# A helical minibinder against L-threonylcarbamoyladenylate synthase

The surface covered by this binder joins two parts of its target, an L-threonylcarbamoyladenylate synthase from the Bacteroidota/Chlorobiota group. One is the N-terminal helix, which mixes charged and nonpolar side chains. The other lies much later in the chain, where helical segments lead into a loop. A 63-residue minibinder lays two helices across this surface.

Target sequence: MKEEIVAEAIKVLKNSGTILYPTDTIWGIGCDALDEVAVRNIYTIKYRDITKSMLILVDSIEMLANYVEEVPAMALKLIDASTRPLTIIYPKPKKIAKNLIAADNTIGIRVTRDEFCKSLIKEFGRPIVSTSANLSGQNPPLGYFDVSNEIKMAVDYIVPLRLDELSKARSSDVVRVLKNGEIEIIR

Starting binder sequence: NRALFYLLEILFIIMQKIYKAYRKLNDSGTPEDFKKNFKRFLQLMEQFEEQYEKVIKEYKKSQ

Structure prediction before any mutation:
Amino acid sequence: MKEEIVAEAIKVLKNSGTILYPTDTIWGIGCDALDEVAVRNIYTIKYRDITKSMLILVDSIEMLANYVEEVPAMALKLIDASTRPLTIIYPKPKKIAKNLIAADNTIGIRVTRDEFCKSLIKEFGRPIVSTSANLSGQNPPLGYFDVSNEIKMAVDYIVPLRLDELSKARSSDVVRVLKNGEIEIIR
Amino acid sequence: NRALFYLLEILFIIMQKIYKAYRKLNDSGTPEDFKKNFKRFLQLMEQFEEQYEKVIKEYKKSQ
Repeated sequence: MKEEIVAEAIKVLKNSGTILYPTDTIWGIGCDALDEVAVRNIYTIKYRDITKSMLILVDSIEMLANYVEEVPAMALKLIDASTRPLTIIYPKPKKIAKNLIAADNTIGIRVTRDEFCKSLIKEFGRPIVSTSANLSGQNPPLGYFDVSNEIKMAVDYIVPLRLDELSKARSSDVVRVLKNGEIEIIR
Repeated sequence: NRALFYLLEILFIIMQKIYKAYRKLNDSGTPEDFKKNFKRFLQLMEQFEEQYEKVIKEYKKSQ
């Protein structure tokens, strides 16, 4: 069943589609992070301000290294030491959809530990956009049941896993890596 | 069985999408529009079939 679900999600991602899926934090809306059309569709679904960047998930440090110019030693230390979901904002992203890149030429990336997300990303071979599955201005969902019908109708595929689980984690910690290797804590 | 209930909800969501896709197919104004709309309709029918199998599998587990 899980392998079939991953294959179905990948078919959707390869066809510029959007998915509603569980993560190591909150239920999210995702798409191929290299696909500008799919990224734009997520902004439309959420009524999200196009100036507000969204983060991407990778399955490993190896994948991370392909999508930023440099992974500083301090970032590697934070990833290794962290016990909670962690998003790091990196300068100088490469190869990702241009409409994901913030005005200051940065991108937020999480190396996810969620087993479903890791399986999906590994099999897909590319980063996946992750943004909370709520309309802009509303609270992040407490679980699948709390995702609005508007979002459920708008996405191209709903991943039918962990449907009866409550959100177990708060939103991720967020830090920024500065040019000199220093860390700025965002939240 | 909450899992079964939510799998059923997804099935009904796909049914609603199929109904919308059928209406759009019926309103196609050109052969080009018809071909595009029919492809979308078939994709949704495929999603319905796959989701139906998940519902049946979960139902059998709950017996």

All structures and binding effects described here are computed, not measured.

In the starting design, the binder's first helix runs over target Y144, F145, K152 and M153 and the loop residues I158, P160, L163 and D164. Its second helix faces M1, I5, E8 and K11 at the target's N-terminus and also reaches D156 and P160. Each mutant is made from, and compared with, the best design so far, called the template. Mutations always refer to binder residues.

## 1. A3L+Q43M+E50L

For A3L+Q43M+E50L, the model expects binding to rise sharply. In the first helix, A3 has no lasting contact, whereas L3 reaches target L163. In the second, Q43 only grazes target N15, whereas M43 lies against K11, V12 and N15. Binder E50 sits close to the like charge of target E8, and L50 keeps that contact without the charge while adding E4.

More nonpolar contact and the removal of a repulsion probably outweigh the costs: binder K54 loses its salt bridge to target E8, and binder E46 now lies near that same acid. The gain cannot be assigned to any one mutation. All three are carried forward in the new template.

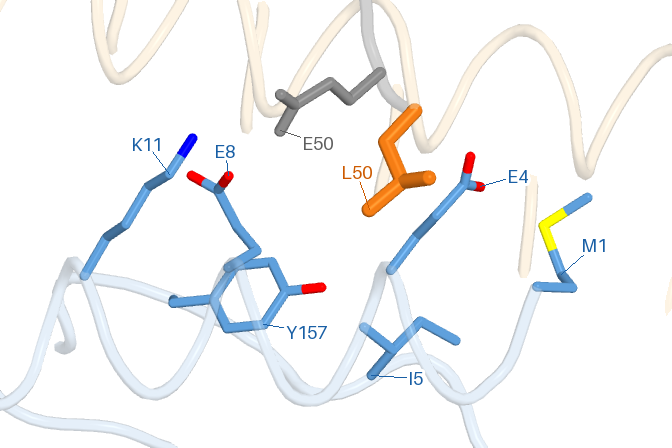
E50L is shown among target M1, E4, I5, E8, K11 and Y157, with the old side chain gray, the new one orange and target residues blue. Only one of the repeated predictions is pictured each time, with dashes for its possible hydrogen bonds; only those that persist from model to model count as bonds in the text.

## 2. E9F

E9F merits a look because it is predicted to impair binding severely. Binder E9, in the first helix, forms a hydrogen bond with target Y144 and a salt bridge with K152. Phenylalanine can make neither and rests against target N149 instead. Other contacts along the helix also disappear: binder Y6 with target D164, I13 with I158, and Q16 with M153. The carboxylate appears to help hold this helix in place. The template keeps E9.

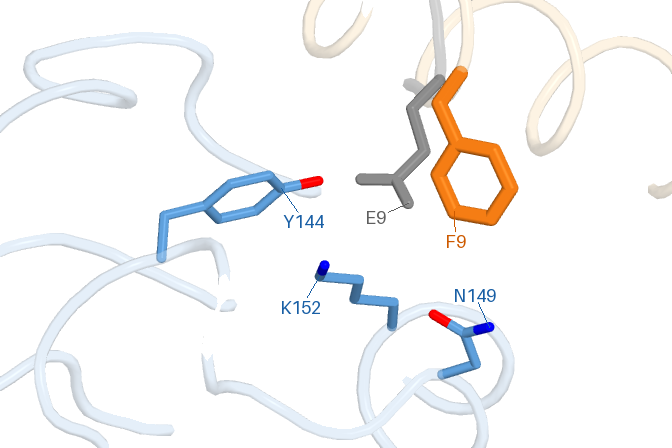
E9F is shown with target Y144, N149 and K152.

## 3. Q47R

What Q47R does, in the prediction, is reduce binding. Binder Q47, in the second helix, touches target E8 and Y157 and hydrogen-bonds to the backbone of D156. Arginine preserves that bond and the Y157 contact, and forms a salt bridge with E8.

Locally this looks favorable, but the first helix changes too. Binder I13 loses target I158, while binder K17 loses its side-chain contact with M153 and trades a backbone hydrogen bond to K152 for one to M153. The longer arginine may shift the binder enough to cost more than the salt bridge returns. Q47 stays.

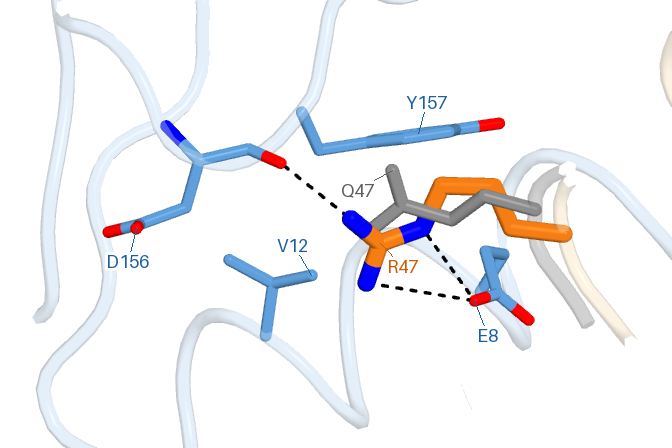
Q47R is shown with target E8, V12, D156 and Y157.

## 4. I10V

The prediction for I10V is that it seems not to matter for binding. Binder I10 sits in the first helix against a hydrophobic patch formed by target Y144, I158, P160 and L163. Valine, one carbon smaller and likewise beta-branched, retains all of these except P160.

Binder Q51 picks up P160 and E9 settles against Y144, while binder L3 and I13 lose target L163 and M153, respectively. These exchanges seem to balance, and the template retains isoleucine.

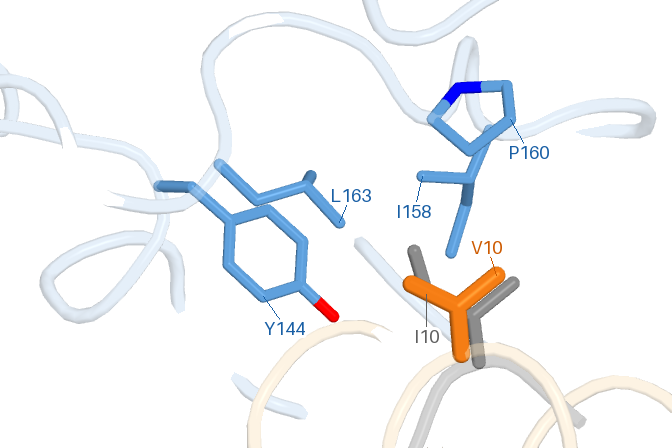
I10V is shown with target Y144, I158, P160 and L163.

## 5. E9S

The E9S mutant has far weaker predicted binding than the template. The model cannot place it reliably on the target, so there are no new contacts to describe. Serine is polar, but it is uncharged and probably too short to replace glutamate's links to target Y144 and K152. Since both a large nonpolar residue and a small polar one fare badly, the position likely needs the reach and charge of glutamate. E9 is kept.

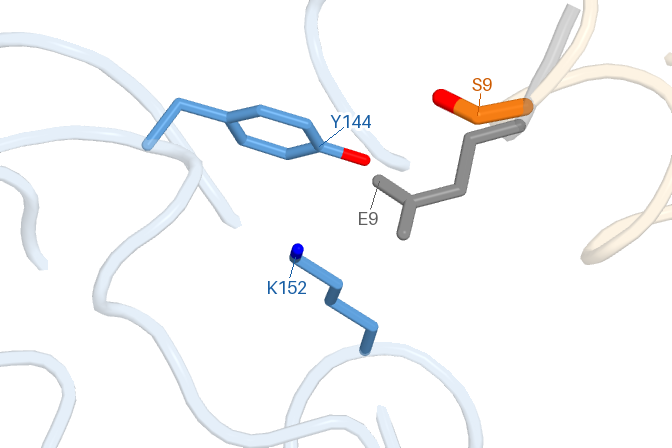
E9S is shown with target Y144 and K152.

## 6. Y6G

With Y6G, the model expects binding to rise. Binder Y6, in the first helix, lies against target Y144, F145, L163 and D164. Glycine only brushes Y144, F145 and L163, and usually carries a cost in helix stability, so the local contacts do not explain the gain.

Changes elsewhere offer a clue. Binder R2 reaches target F145, E9 lies against Y144, and K54 recovers its salt bridge to E8. Binder E46 moves away from target E8, although M43 loses K11 and V12. Removing the ring may let the binder seat itself better. This mutant becomes the template.

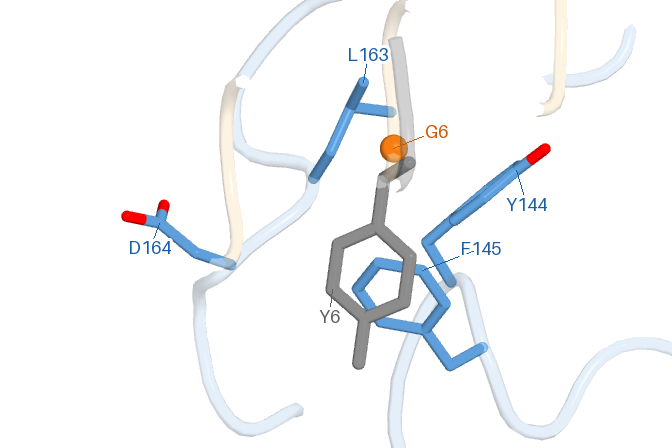
Y6G is shown with target Y144, F145, L163 and D164.

## 7. L50F

L50F is of interest because it impairs predicted binding. In the template, binder L50 contacts E8 on the target's N-terminal helix. Phenylalanine spreads further, over E4, I5 and E8. However, binder K54 loses its salt bridge to E8, and binder E46 again comes close to that acid. The rigid ring may alter how the two helices meet, so that wider contact gives a poorer fit. Leucine remains.

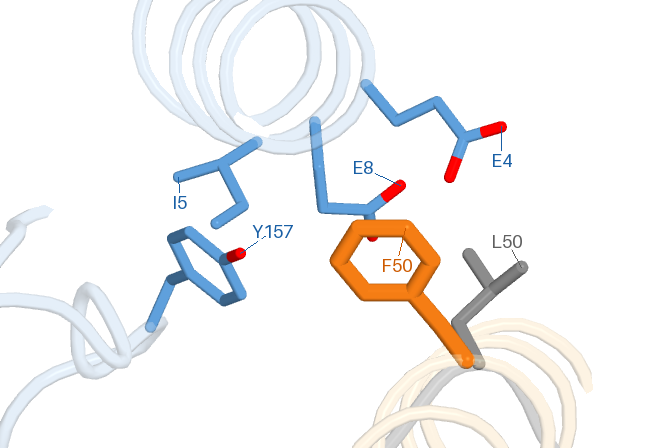
L50F is shown with target E4, I5, E8 and Y157.

## 8. F5R

In essence, F5R leaves computed binding as it was. Binder F5, near the start of the first helix, makes only glancing contact with target F145. Arginine lies more fully against that ring, with no other contacts changing. Tolerance of such different side chains suggests a peripheral position that contributes little. The template keeps F5.

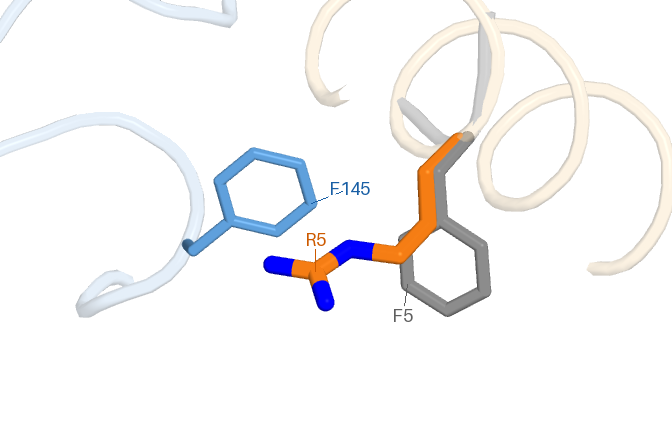
F5R is shown with target F145.

## 9. L3M

According to the model, L3M seems to make no difference to binding. Binder L3 now touches target L163 and D164, and methionine touches the same residues. The two side chains are nonpolar and similar in volume, and this part of the loop apparently does not distinguish a branched chain from a straight one. L3 is retained.

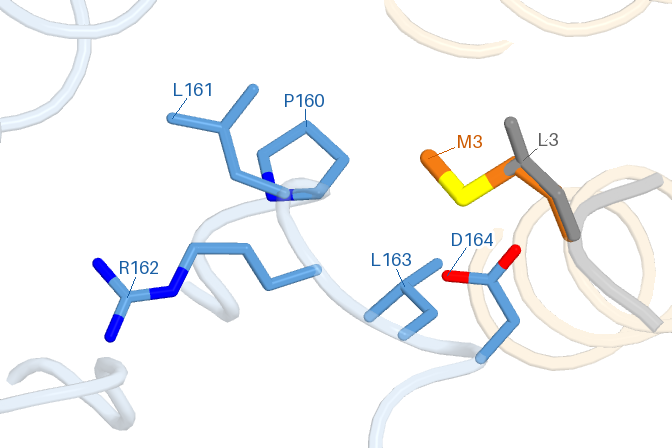
L3M is shown with target P160, L161, R162, L163 and D164.

## 10. K35E

For the K35E mutant, predicted binding is on par with that of the template. Position 35 lies in the binder's second helix, and neither lysine nor glutamate makes a persistent contact with the target. The charge reversal is presumably too far from the interface to register. The mutation is not carried forward.

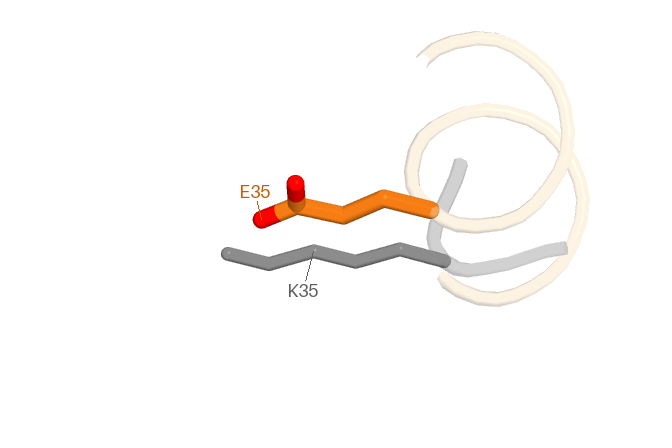
K35E is shown, with no target residue close enough to be drawn.

## 11. I10K+Q16K+K54Y

For I10K+Q16K+K54Y, the model expects binding to fall steeply. No dependable arrangement of the complex emerges, so only the template's contacts can guide an explanation. There, binder I10 covers the hydrophobic patch, Q16 touches target M153, and K54 lies against I5 and P160 while pairing with E8.

Placing a lysine among target Y144, I158, P160 and L163 is a plausible liability, because burying an unpaired charge is costly. The added charge at 16 and the aromatic ring at 54 may also contribute, and their effects cannot be separated. None of the three is kept.

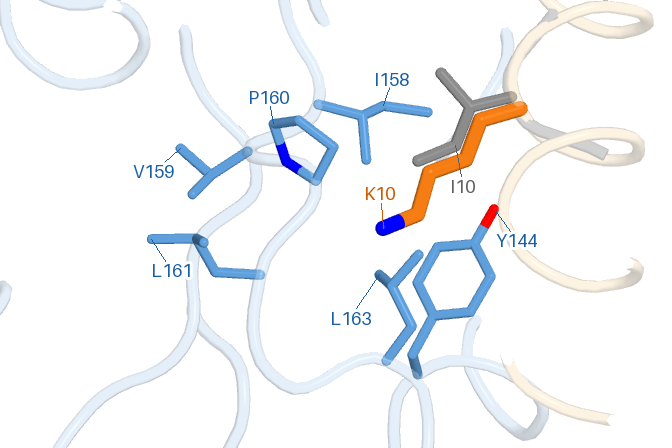
I10K, laid onto the template's pose, is shown with target Y144, I158, V159, P160, L161 and L163.

## 12. E46V

E46V deserves a look because it does not move predicted binding. Binder E46, in the second helix, forms a salt bridge with target K11, whereas valine has no stable contact with the target. The bridge therefore seems to be worth little, as is common for ion pairs exposed to water. Its benefit may also be offset by target E8, which E46 approaches in several mutants. The template is unchanged.

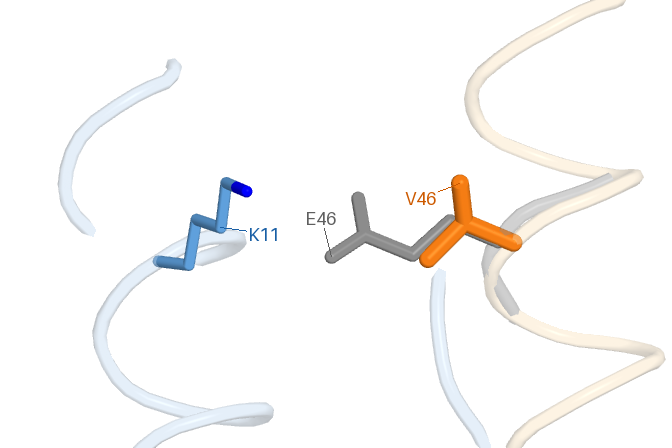
E46V is shown with target K11.

## 13. L3F+L7Y+R40D

The predicted effect of L3F+L7Y+R40D is to reduce binding greatly. Binder L3 and L7 both rest on target L163. F3 loses that residue and keeps only D164, while Y7 retains L163 and extends to P160. In the second helix, R40 just reaches target D156, and D40 has no lasting contact.

Binder K54 also loses its salt bridge to target E8, and E46 moves against that acid, although Q47 gains Y157. The aromatic rings may crowd the loop, and aspartate may be unwelcome near D156, but no single cause is isolated. All three mutations are discarded.

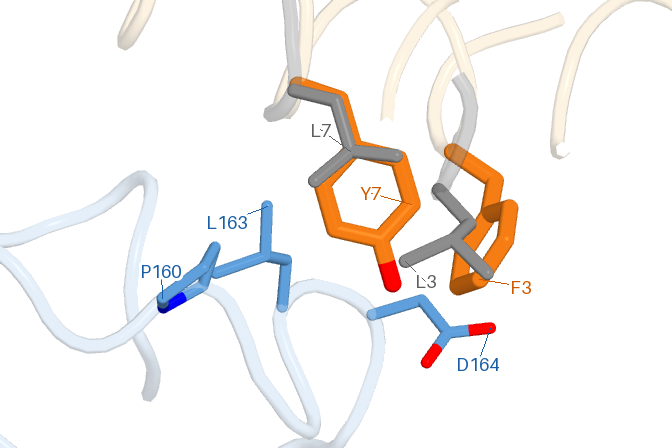
L7Y and L3F are shown with target P160, L163 and D164.

## 14. L7E+E9K+I10L

In the model, L7E+E9K+I10L seems to hurt binding badly. The binder finds no well-defined position on the target. All three mutations lie in the first helix: L7E puts a charge where leucine meets target L163, E9K puts a positive charge opposite target K152, and I10L changes the branching of the side chain on the hydrophobic patch.

The loss of E9 could be enough, given the single mutants at that position. This result therefore does not establish whether E7 or L10 would be tolerated alone. The template stands.

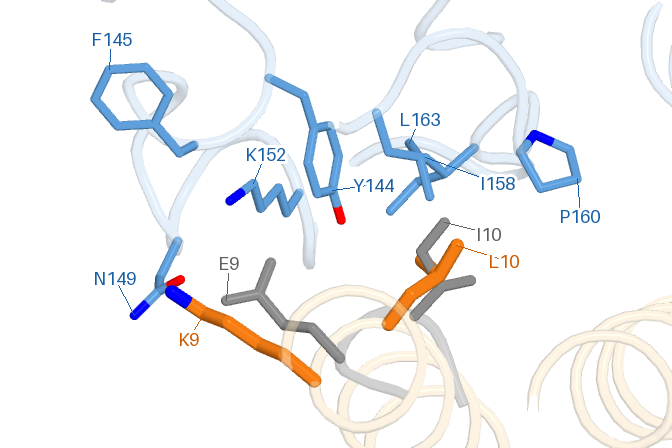
I10L and E9K are shown with target Y144, F145, N149, K152, I158, P160 and L163.

## 15. K54I

The K54I mutant is computed to bind more strongly than the template. Binder K54, late in the second helix, touches target I5 and P160 and forms a salt bridge with E8. Isoleucine gives up P160 and the bridge, keeps I5 and gains M1. Binder E46 also comes to lie against target K11 and E8, despite sharing the latter's charge.

A compact nonpolar side chain probably suits M1 and I5 better than a flexible, charged one. The gain also suggests that loss of this salt bridge is not, by itself, why mutants 7 and 13 fare poorly. K54I joins the template.

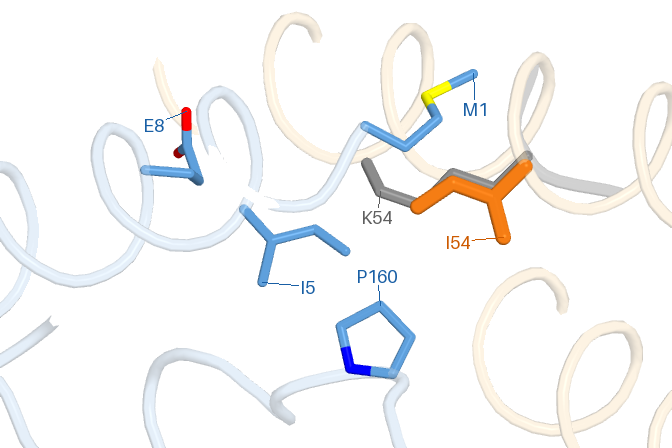
K54I is shown with target M1, I5, E8 and P160.

## 16. E9Y+K17I+E53A

With E9Y+K17I+E53A, the model expects a large fall in binding. The resulting complex is too uncertain for its contacts to be read. E9Y removes the carboxylate that engages target Y144 and K152. K17I removes a side chain that lies against target M153 and hydrogen-bonds to the backbone of V155, a bond that an isoleucine side chain cannot make.

E53A removes a charge near target E4, which could help, but any benefit is hidden. The outcome fits the other replacements of E9 without proving that E9Y is responsible. None of these mutations is adopted.

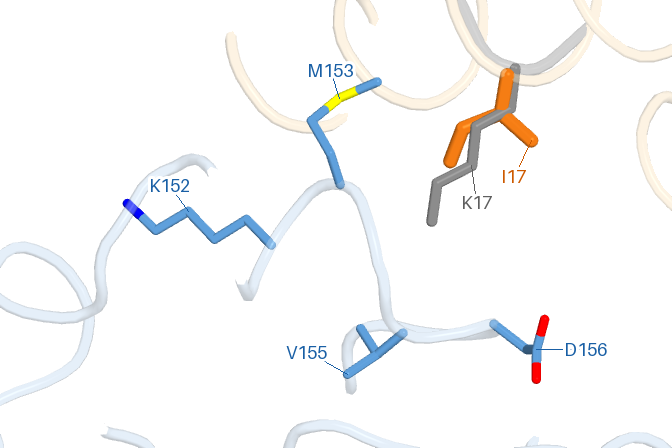
K17I, laid onto the template's pose, is shown with target K152, M153, V155 and D156.

## The resulting design

The best design overall is mutant 15, which carries A3L+Y6G+Q43M+E50L+K54I. Its predicted binding is far stronger than that of the starting design, and its interface is modelled with confidence.

Final binder sequence: NRLLFGLLEILFIIMQKIYKAYRKLNDSGTPEDFKKNFKRFLMLMEQFELQYEIVIKEYKKSQ

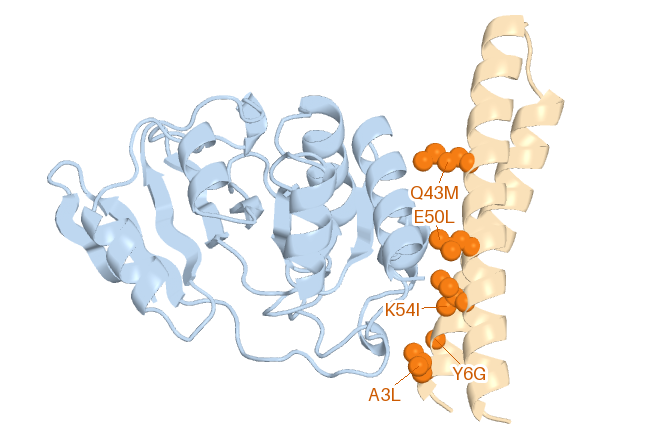
The final complex is shown with the target pale blue, the binder pale orange and the side chains that differ from the start as orange spheres.

## What this target wants from a binder

On the first helix, the predictions favor glutamate at position 9, paired with target Y144 and K152. Every mutant lacking it has much weaker predicted binding. Beside it, they favor isoleucine or valine at 10 for the hydrophobic patch, leucine or methionine at 3 for target L163, and glycine over tyrosine at 6. Binder L7, I13, Q16 and K17 complete this face along target L163, I158 and M153, although none is tested alone.

On the second helix, the predictions favor moderately sized nonpolar side chains against the target's N-terminal helix: isoleucine at 54 and, as part of a combined gain, methionine at 43 and leucine at 50. Glutamine is preferred to arginine at 47, where it bonds to the backbone of target D156. Positions 5, 35 and 46 tolerate the substitutions tried.

The predictions argue against replacing E9, against phenylalanine at 50 and, less certainly because the evidence comes from combinations, against charges at 7 and 10 or paired aromatic rings at 3 and 7. Extra bulk or an extra salt bridge is no assurance of a predicted gain on this surface, where the fit of both helices together appears to matter more.